Scientist: Which surface of the target does this nanobody cover? The target is a NIL domain-containing protein from Zeaxanthinibacter, possibly just one domain of it.

Target sequence: MKVLAHVKDFSSISDKMKIQRNLSKIMNVRILDSDLHTQALTILCGNEFALEQAIRELDRIGLPATFQVLNGQKRSSERSPQPVI

Starting design: QVQLQESGGGLVQAGGSLRLSCAASGRPVITLSVGWFRQAPGKEREFVAAIMRNVDLTKYVDSVKGRFTISRDNSKNTVYLEMNSLKPEDTAVYYCGARGGGGLWKIEPGYVDYWGQGTQVTVSS

Backbone model:
Amino acid sequence: MKVLAHVKDFSSISDKMKIQRNLSKIMNVRILDSDLHTQALTILCGNEFALEQAIRELDRIGLPATFQVLNGQKRSSERSPQPVI
Amino acid sequence: QVQLQESGGGLVQAGGSLRLSCAASGRPVITLSVGWFRQAPGKEREFVAAIMRNVDLTKYVDSVKGRFTISRDNSKNTVYLEMNSLKPEDTAVYYCGARGGGGLWKIEPGYVDYWGQGTQVTVSS
Repeated sequence: MKVLAHVKDFSSISDKMKIQRNLSKIMNVRILDSDLHTQALTILCGNEFALEQAIRELDRIGLPATFQVLNGQKRSSERSPQPVI
Repeated sequence: QVQLQESGGGLVQAGGSLRLSCAASGRPVITLSVGWFRQAPGKEREFVAAIMRNVDLTKYVDSVKGRFTISRDNSKNTVYLEMNSLKPEDTAVYYCGARGGGGLWKIEPGYVDYWGQGTQVTVSS
């Protein structure tokens, strides 16, 4: 799935390097684009677990974000009582 | 410290609609994974729908997909459950539950950190 991340505190090249360094270590996460002017990242996530890891990592490094799903499933169906929140 | 307050429950005829609200306080609702759960008399609390923290990603139990819509309004710090085409089987106490911590997105009741008080939904035939 492709997501657009809005990173409100993304304000410097140091922030960009931090994001690049730390997100590149996450399995099934790839940065497609980052734009300091719009404070945005475009990220490719292989699954929702990878997206949760990206959310956690951005929180950890002090660059929290909100995300829009651009391409992929915004809604899913659950048949089992064991889904993750 | 998060508090959740449900509202919007009531009595409705089959085929009708209701909108439930889950107003959060204590922290921004965008930072919470919020789910709706329901409990019919004599049954365990079961998952209905959820919206993931920080993203517009939603999940539904199969029996409500296409009829129910979960949404989030950050300006009102509130999560909604729009329920359409209601059936007598949807009769239950509806609870909102939230998870504020990290980890995998889990929608089982045992992984919910904060619960609301519940709101009764009754669908007559």

Colleague: It covers a helix face, the neighbouring strand and the C-terminal tail. The helix presents acidic E48, E52 and D59 around hydrophobic L51 and I55, with F67 on the strand alongside. The binder's CDR2 lies across helix and strand, while framework residues and CDR3 meet the tail. Numbering is sequential along each chain. All structures and outcomes here are computed, not measured.

Scientist: With the starting design as our reference, what does D56A/V112I do?

Colleague: It ranks lower, with no reliable binding pose. The binder's D56 in CDR2 has a salt bridge to the target's K74 and a hydrogen bond to the V69 backbone, which an alanine side chain cannot supply. V112 in CDR3 has no steady contact, but its change could also matter.

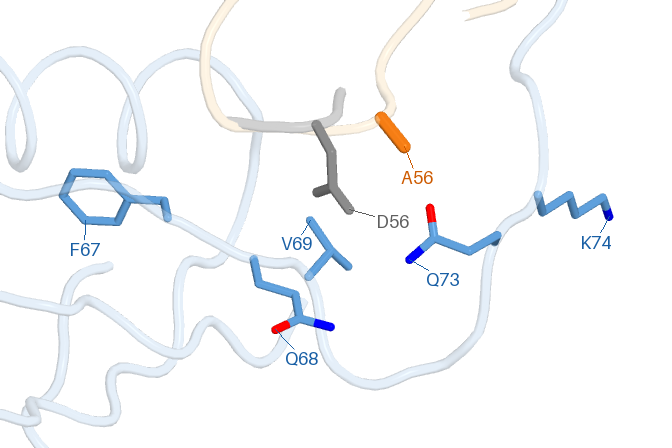
D56A near the target's F67, V69 and K74, with the old side chain gray, the new one orange and target residues blue. The close-ups each come from a single predicted structure, whose polar contacts are dashed; some don't hold up in repeat predictions, and the text doesn't count them.

Scientist: How about I30V/L57F?

Colleague: Predicted affinity falls, and the pose is uncertain. In the reference, I30 in CDR1 rests on the target's T66, and L57 in CDR2 lies against its E48 and K74. Valine may reach too little or phenylalanine may fit poorly; this trial cannot separate them.

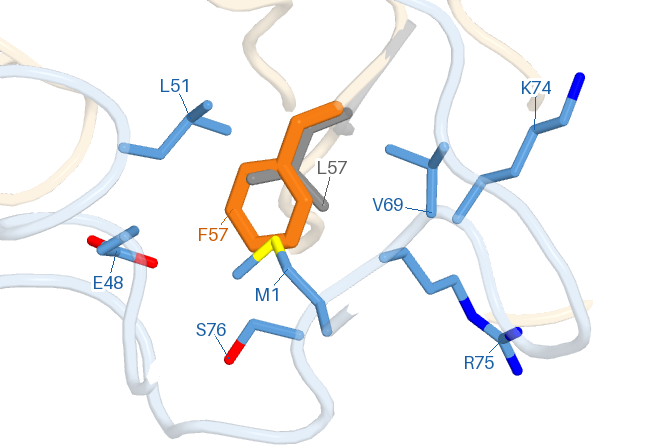
L57F with the target's M1, E48, V69 and K74.

Scientist: And I30H/V112I?

Colleague: That is predicted to be damaging, again without a dependable pose. A polar ring may be a poor substitute for isoleucine against the target's T66, though V112I could share the blame.

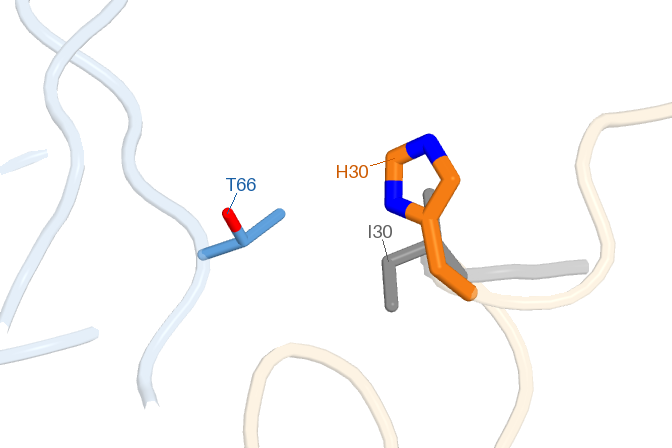
I30H beside the target's T66.

Scientist: What happens with G102Y/I107L in CDR3?

Colleague: Predicted affinity rises, and this becomes the reference. Where glycine only grazes the target's E52, tyrosine lies against R56 and D59 and hydrogen-bonds to D59. At binder position 107, packing against the tail's I85 gives way to a faint touch on P81. The binder's L104 gains a backbone hydrogen bond to E52, while its R53 loses a salt bridge there. Tyrosine looks the likelier contributor, but both changes carry forward together.

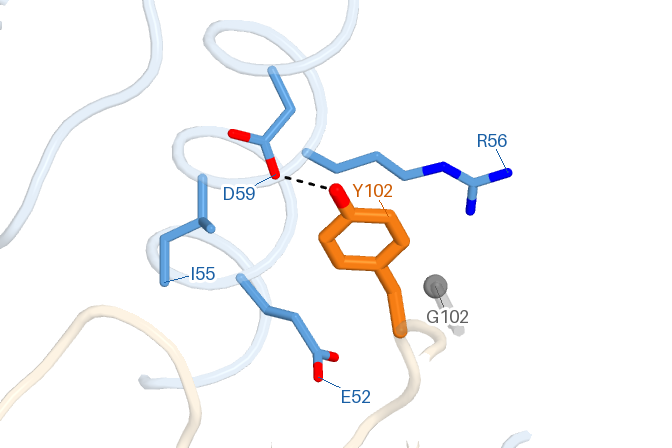
G102Y with the target's E52, I55, R56 and D59.

Scientist: What does V55L/Y102N give?

Colleague: A large drop in predicted affinity, and no trustworthy pose. The binder's V55 in CDR2 nestles against the target's L51 and F67, where leucine may be too long. Asparagine at 102 also gives up the ring that covers R56 and D59.

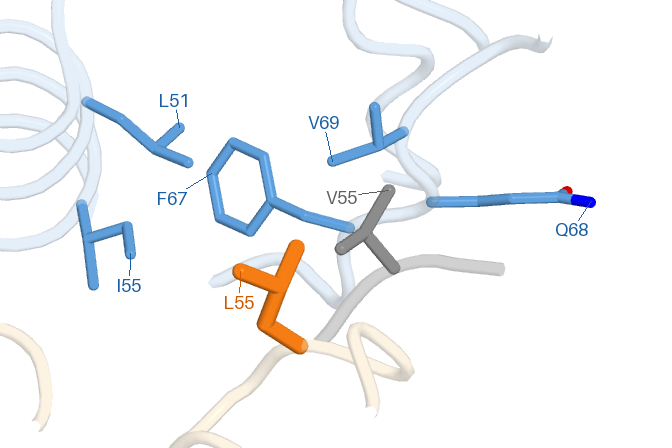
V55L with the target's L51, I55 and F67.

Scientist: And L104A by itself?

Colleague: It is predicted to be advantageous and joins the reference. This CDR3 residue loses its packing against the target's F49 and V84 but keeps its backbone hydrogen bond to E52. Lost contacts don't explain a gain; perhaps a smaller side chain lets the loop settle more easily.

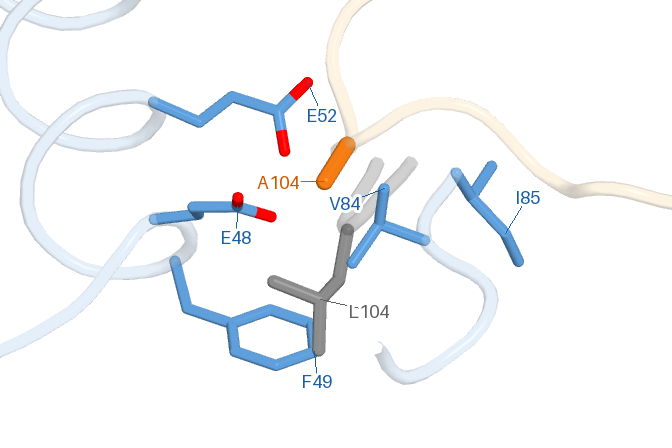
L104A with the target's F49, E52 and V84.

Scientist: Next door, what about G103F?

Colleague: It is predicted to destabilize the complex severely, leaving no reliable pose. The binder's G103 hydrogen-bonds through its backbone to the target's E52. That close approach may depend on glycine's small size or flexibility.

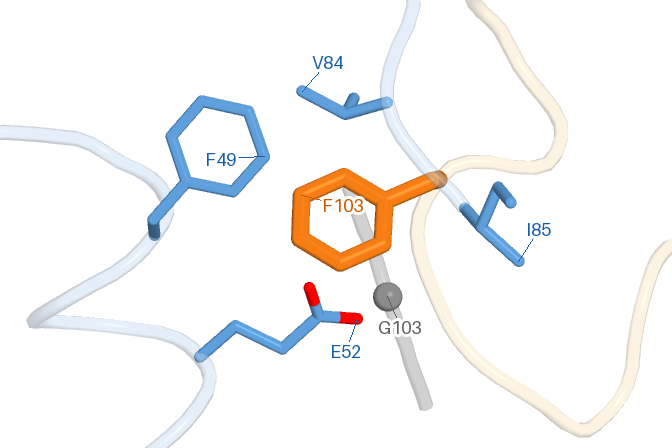
G103F laid onto the earlier design's pose, near the target's F49, E52 and V84.

Scientist: How does N54I/T58Y in CDR2 fare?

Colleague: It ranks far lower, and its placement is uncertain. The binder's N54 sits against the target's I55 and F67, pairs backbone to backbone with F67, and hydrogen-bonds to the A65 backbone. Isoleucine has no amide for such a side-chain bond. T58 bonds to the tail's backbone at K74 and S76, which a bulky tyrosine might also disturb.

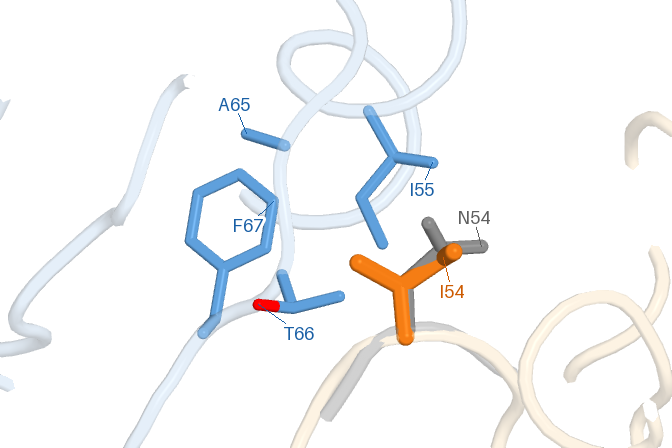
N54I laid onto the earlier design's pose, with the target's I55, A65 and F67.

Scientist: And N54F/V55Y?

Colleague: Predicted affinity decreases sharply, with no convincing pose. Aromatic rings replace compact side chains against the target's L51, I55 and F67. I suspect crowding, along with the loss of asparagine's amide.

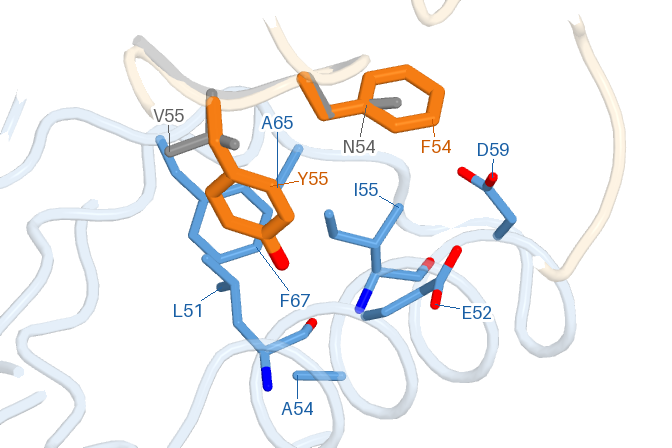
N54F/V55Y laid onto the earlier design's pose, with the target's L51, I55, A65 and F67.

Scientist: What about K59R?

Colleague: It is predicted to be tolerated, with no clear gain, so the reference keeps lysine. At this CDR2 position, arginine preserves the salt bridge to the target's E48 and drops the packing against S76. Either positive side chain seems to serve.

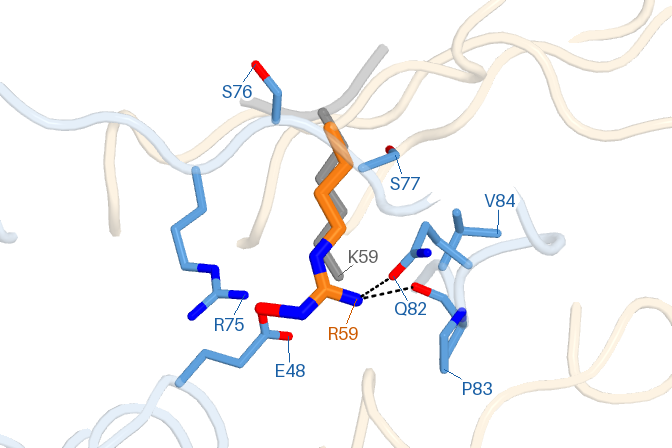
K59R with the target's E48 and S76.

Scientist: What does Y102F do?

Colleague: Predicted affinity falls. The ring still covers the target's I55, R56 and D59, but the E52 contact and the hydrogen bond to D59 go. The binder's R53 also loses its salt bridge to D59. Since only a hydroxyl is removed, I infer that it helps organize the bonding around that aspartate.

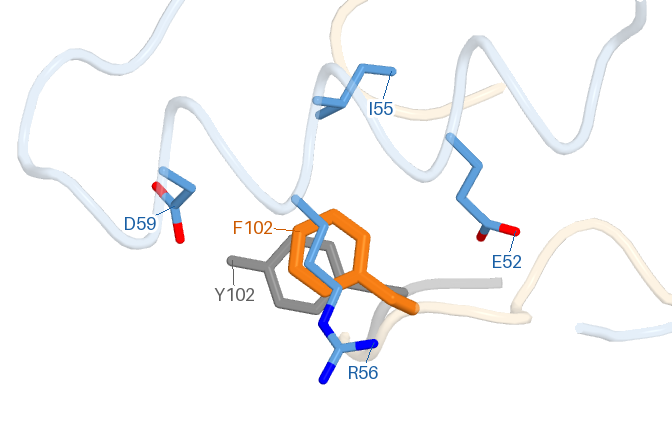
Y102F with the target's E52, I55, R56 and D59.

Scientist: And Y102S/A104E?

Colleague: The pair is predicted to be very damaging, and no pose is dependable. Serine lacks tyrosine's reach across the helix, while glutamate puts negative charge near the target's acidic E52. Either could be responsible.

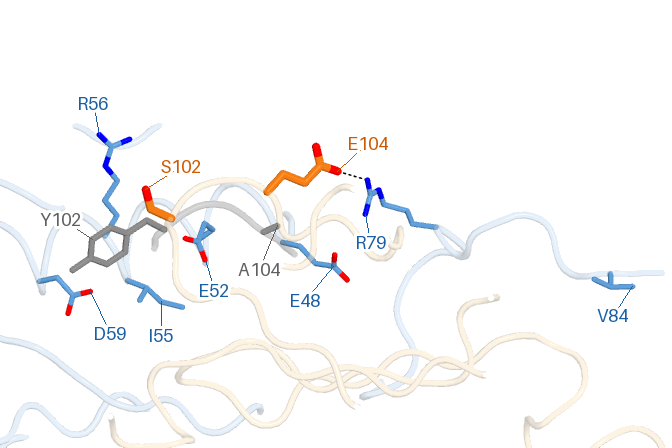
Y102S/A104E with the target's E48, E52, R56 and D59.

Scientist: How does R53K/Y102F compare?

Colleague: It ranks far below the reference and lacks a reliable pose. Both original residues bond to the target's D59. Y102F alone costs less, which suggests that lysine, though positive, cannot stand in for arginine's broad guanidinium group, at least with the hydroxyl gone.

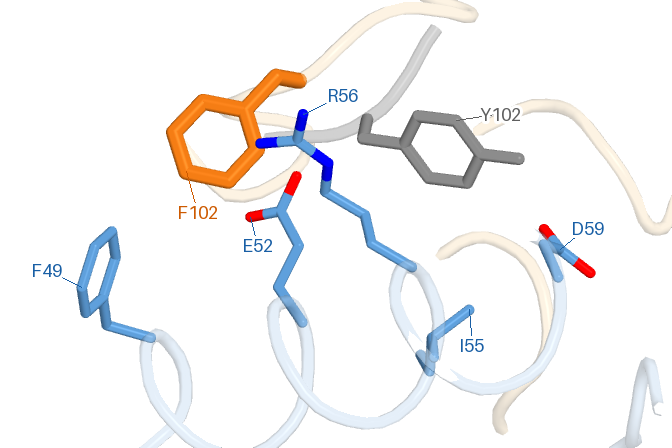
Y102F with the target's E52, I55, R56 and D59.

Scientist: What comes of K59H/L107Y?

Colleague: Predicted affinity is about unchanged, so the reference stays. Histidine trades the salt bridge with the target's E48 for a hydrogen bond. Tyrosine bonds to E48 too, where leucine only brushes P83. The pose shifts: the binder's M52 reaches E48, while its D56 and T58 lose interactions with K74. Gains and losses may cancel.

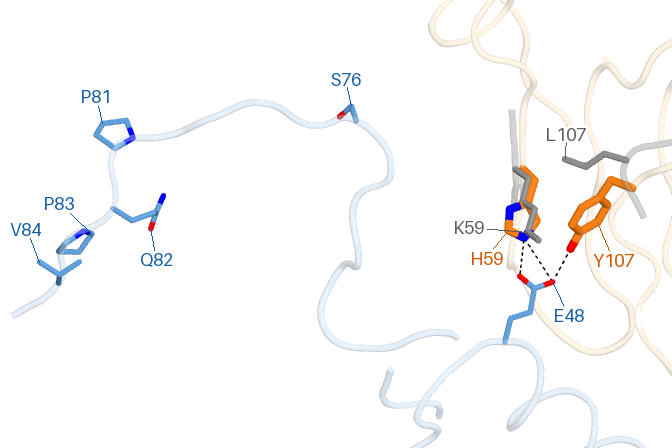
K59H/L107Y with the target's E48, S76 and P83.

Scientist: And L57H?

Colleague: Predicted affinity decreases. Histidine keeps leucine's packing against the target's E48, adds a hydrogen bond to it and reaches M1. However, the binder's T58 loses its backbone pairing with K74 and S76. The new bond apparently does not make up for the disturbance.

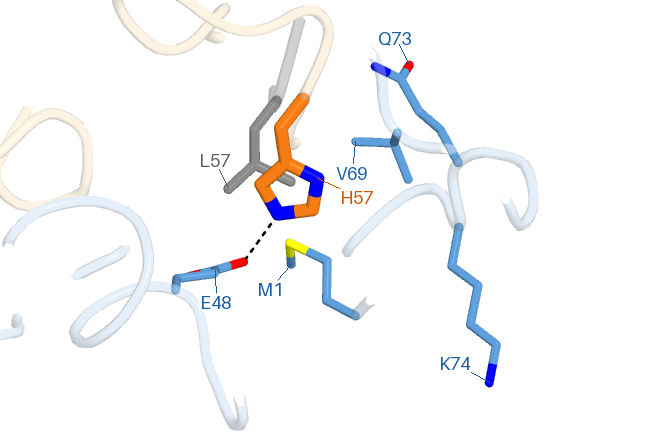
L57H with the target's M1, E48, V69 and K74.

Scientist: What about L57I/K106P?

Colleague: This is predicted to stabilize the complex greatly, and both changes enter the reference. Isoleucine extends the packing from the target's E48 to hydrophobic M1 and V69. Proline in CDR3 gives up lysine's packing and backbone pairing with V84. The pose shifts, and the binder's D56 lets go of V69 and K74. Better nonpolar fit or a stiffer loop could explain the gain, but neither change is tried alone.

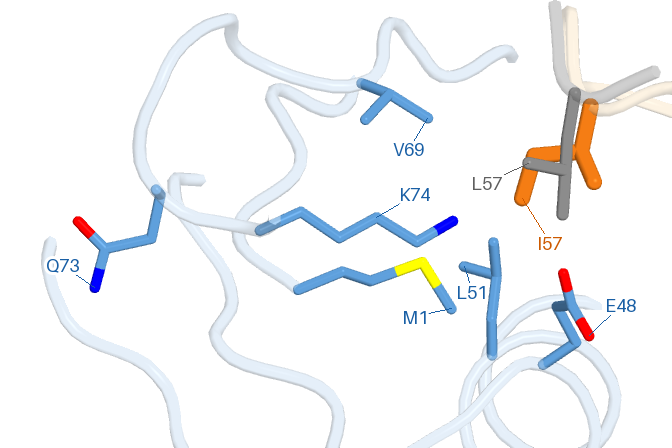
L57I with the target's M1, E48, L51 and V69.

Scientist: How does N54L fare?

Colleague: Predicted affinity falls steeply, and the pose becomes uncertain. Leucine is near asparagine in size but has no amide to bond with the target's A65 backbone. This single change suggests that the polar group matters, consistent with the trials containing N54I and N54F.

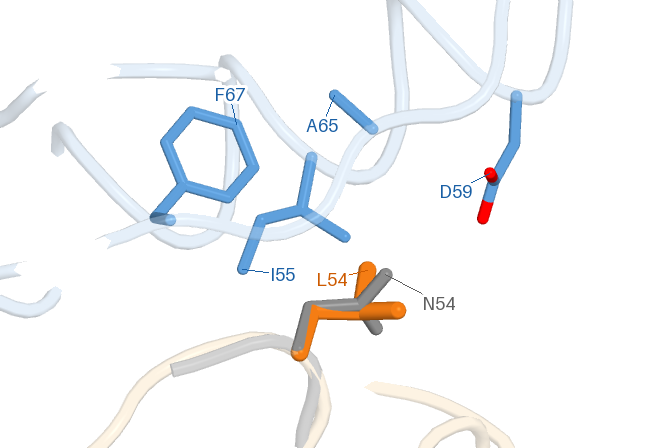
N54L laid onto the earlier design's pose, with the target's I55, A65 and F67.

Scientist: And Y102S/A104I?

Colleague: It ranks much lower. Of tyrosine's contacts, serine keeps only the target's R56. Isoleucine grazes F49 where alanine grazes E52. The pose shifts, and the binder's R53 regains a salt bridge to E52. Lost helix coverage is a plausible cause, though added bulk at 104 may contribute.

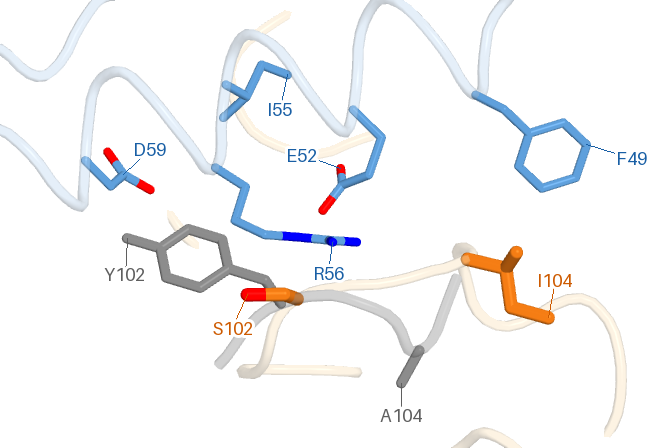
Y102S/A104I with the target's F49, E52, R56 and D59.

Scientist: What does G103L do?

Colleague: It is predicted to destabilize the complex. Glycine's backbone bond to the target's E52 gives way to glancing contacts with F49, E52 and R56. In the shifted pose, the binder's A104 and R53 bond to E52 and R53 meets I55, but Y102 loses E52, I55 and its hydrogen bond to D59. As with phenylalanine, a bulky side chain here seems to unseat the loop.

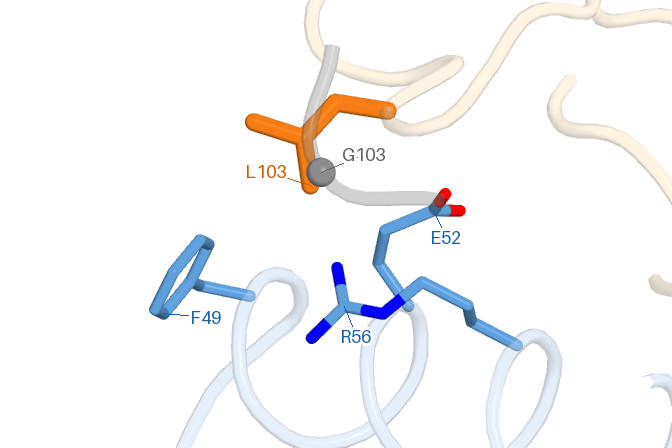
G103L with the target's F49, E52 and R56.

Scientist: So which design is best overall?

Colleague: The one carrying L57I/G102Y/L104A/K106P/I107L. It ranks far above the start, and its interface is predicted with confidence.

Final design: QVQLQESGGGLVQAGGSLRLSCAASGRPVITLSVGWFRQAPGKEREFVAAIMRNVDITKYVDSVKGRFTISRDNSKNTVYLEMNSLKPEDTAVYYCGARGGYGAWPLEPGYVDYWGQGTQVTVSS

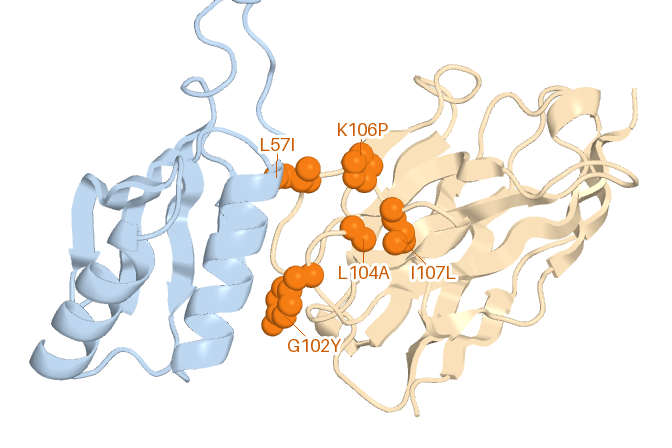
The final complex, with the target pale blue, the binder pale orange and side chains that differ from the start as orange spheres.

Scientist: What does this target want from a binder?

Colleague: The predictions favor a grip on the helix and strand; the tail contacts are absent from the final interface. In CDR2, they favor arginine at 53 for the target's D59, asparagine at 54 for the backbone around A65 and F67, and compact hydrophobic residues at 55 and 57 for L51, F67, M1 and V69. Only position 54 has its need shown by a single change among 53 to 55, and isoleucine at 57 is supported only together with proline at 106. The binder's I30, M52 and W105 add packing against T66, L51 and E52, and E48, respectively.

In CDR3, the predictions favor tyrosine at 102, with its ring across the helix and its hydroxyl on the target's D59, then glycine at 103 against E52 and a small residue at 104. Binder position 59 appears more forgiving. They disfavor hydrophobic replacements at 54, histidine at 57, bulk at 103, and removing either the ring or the hydroxyl at 102.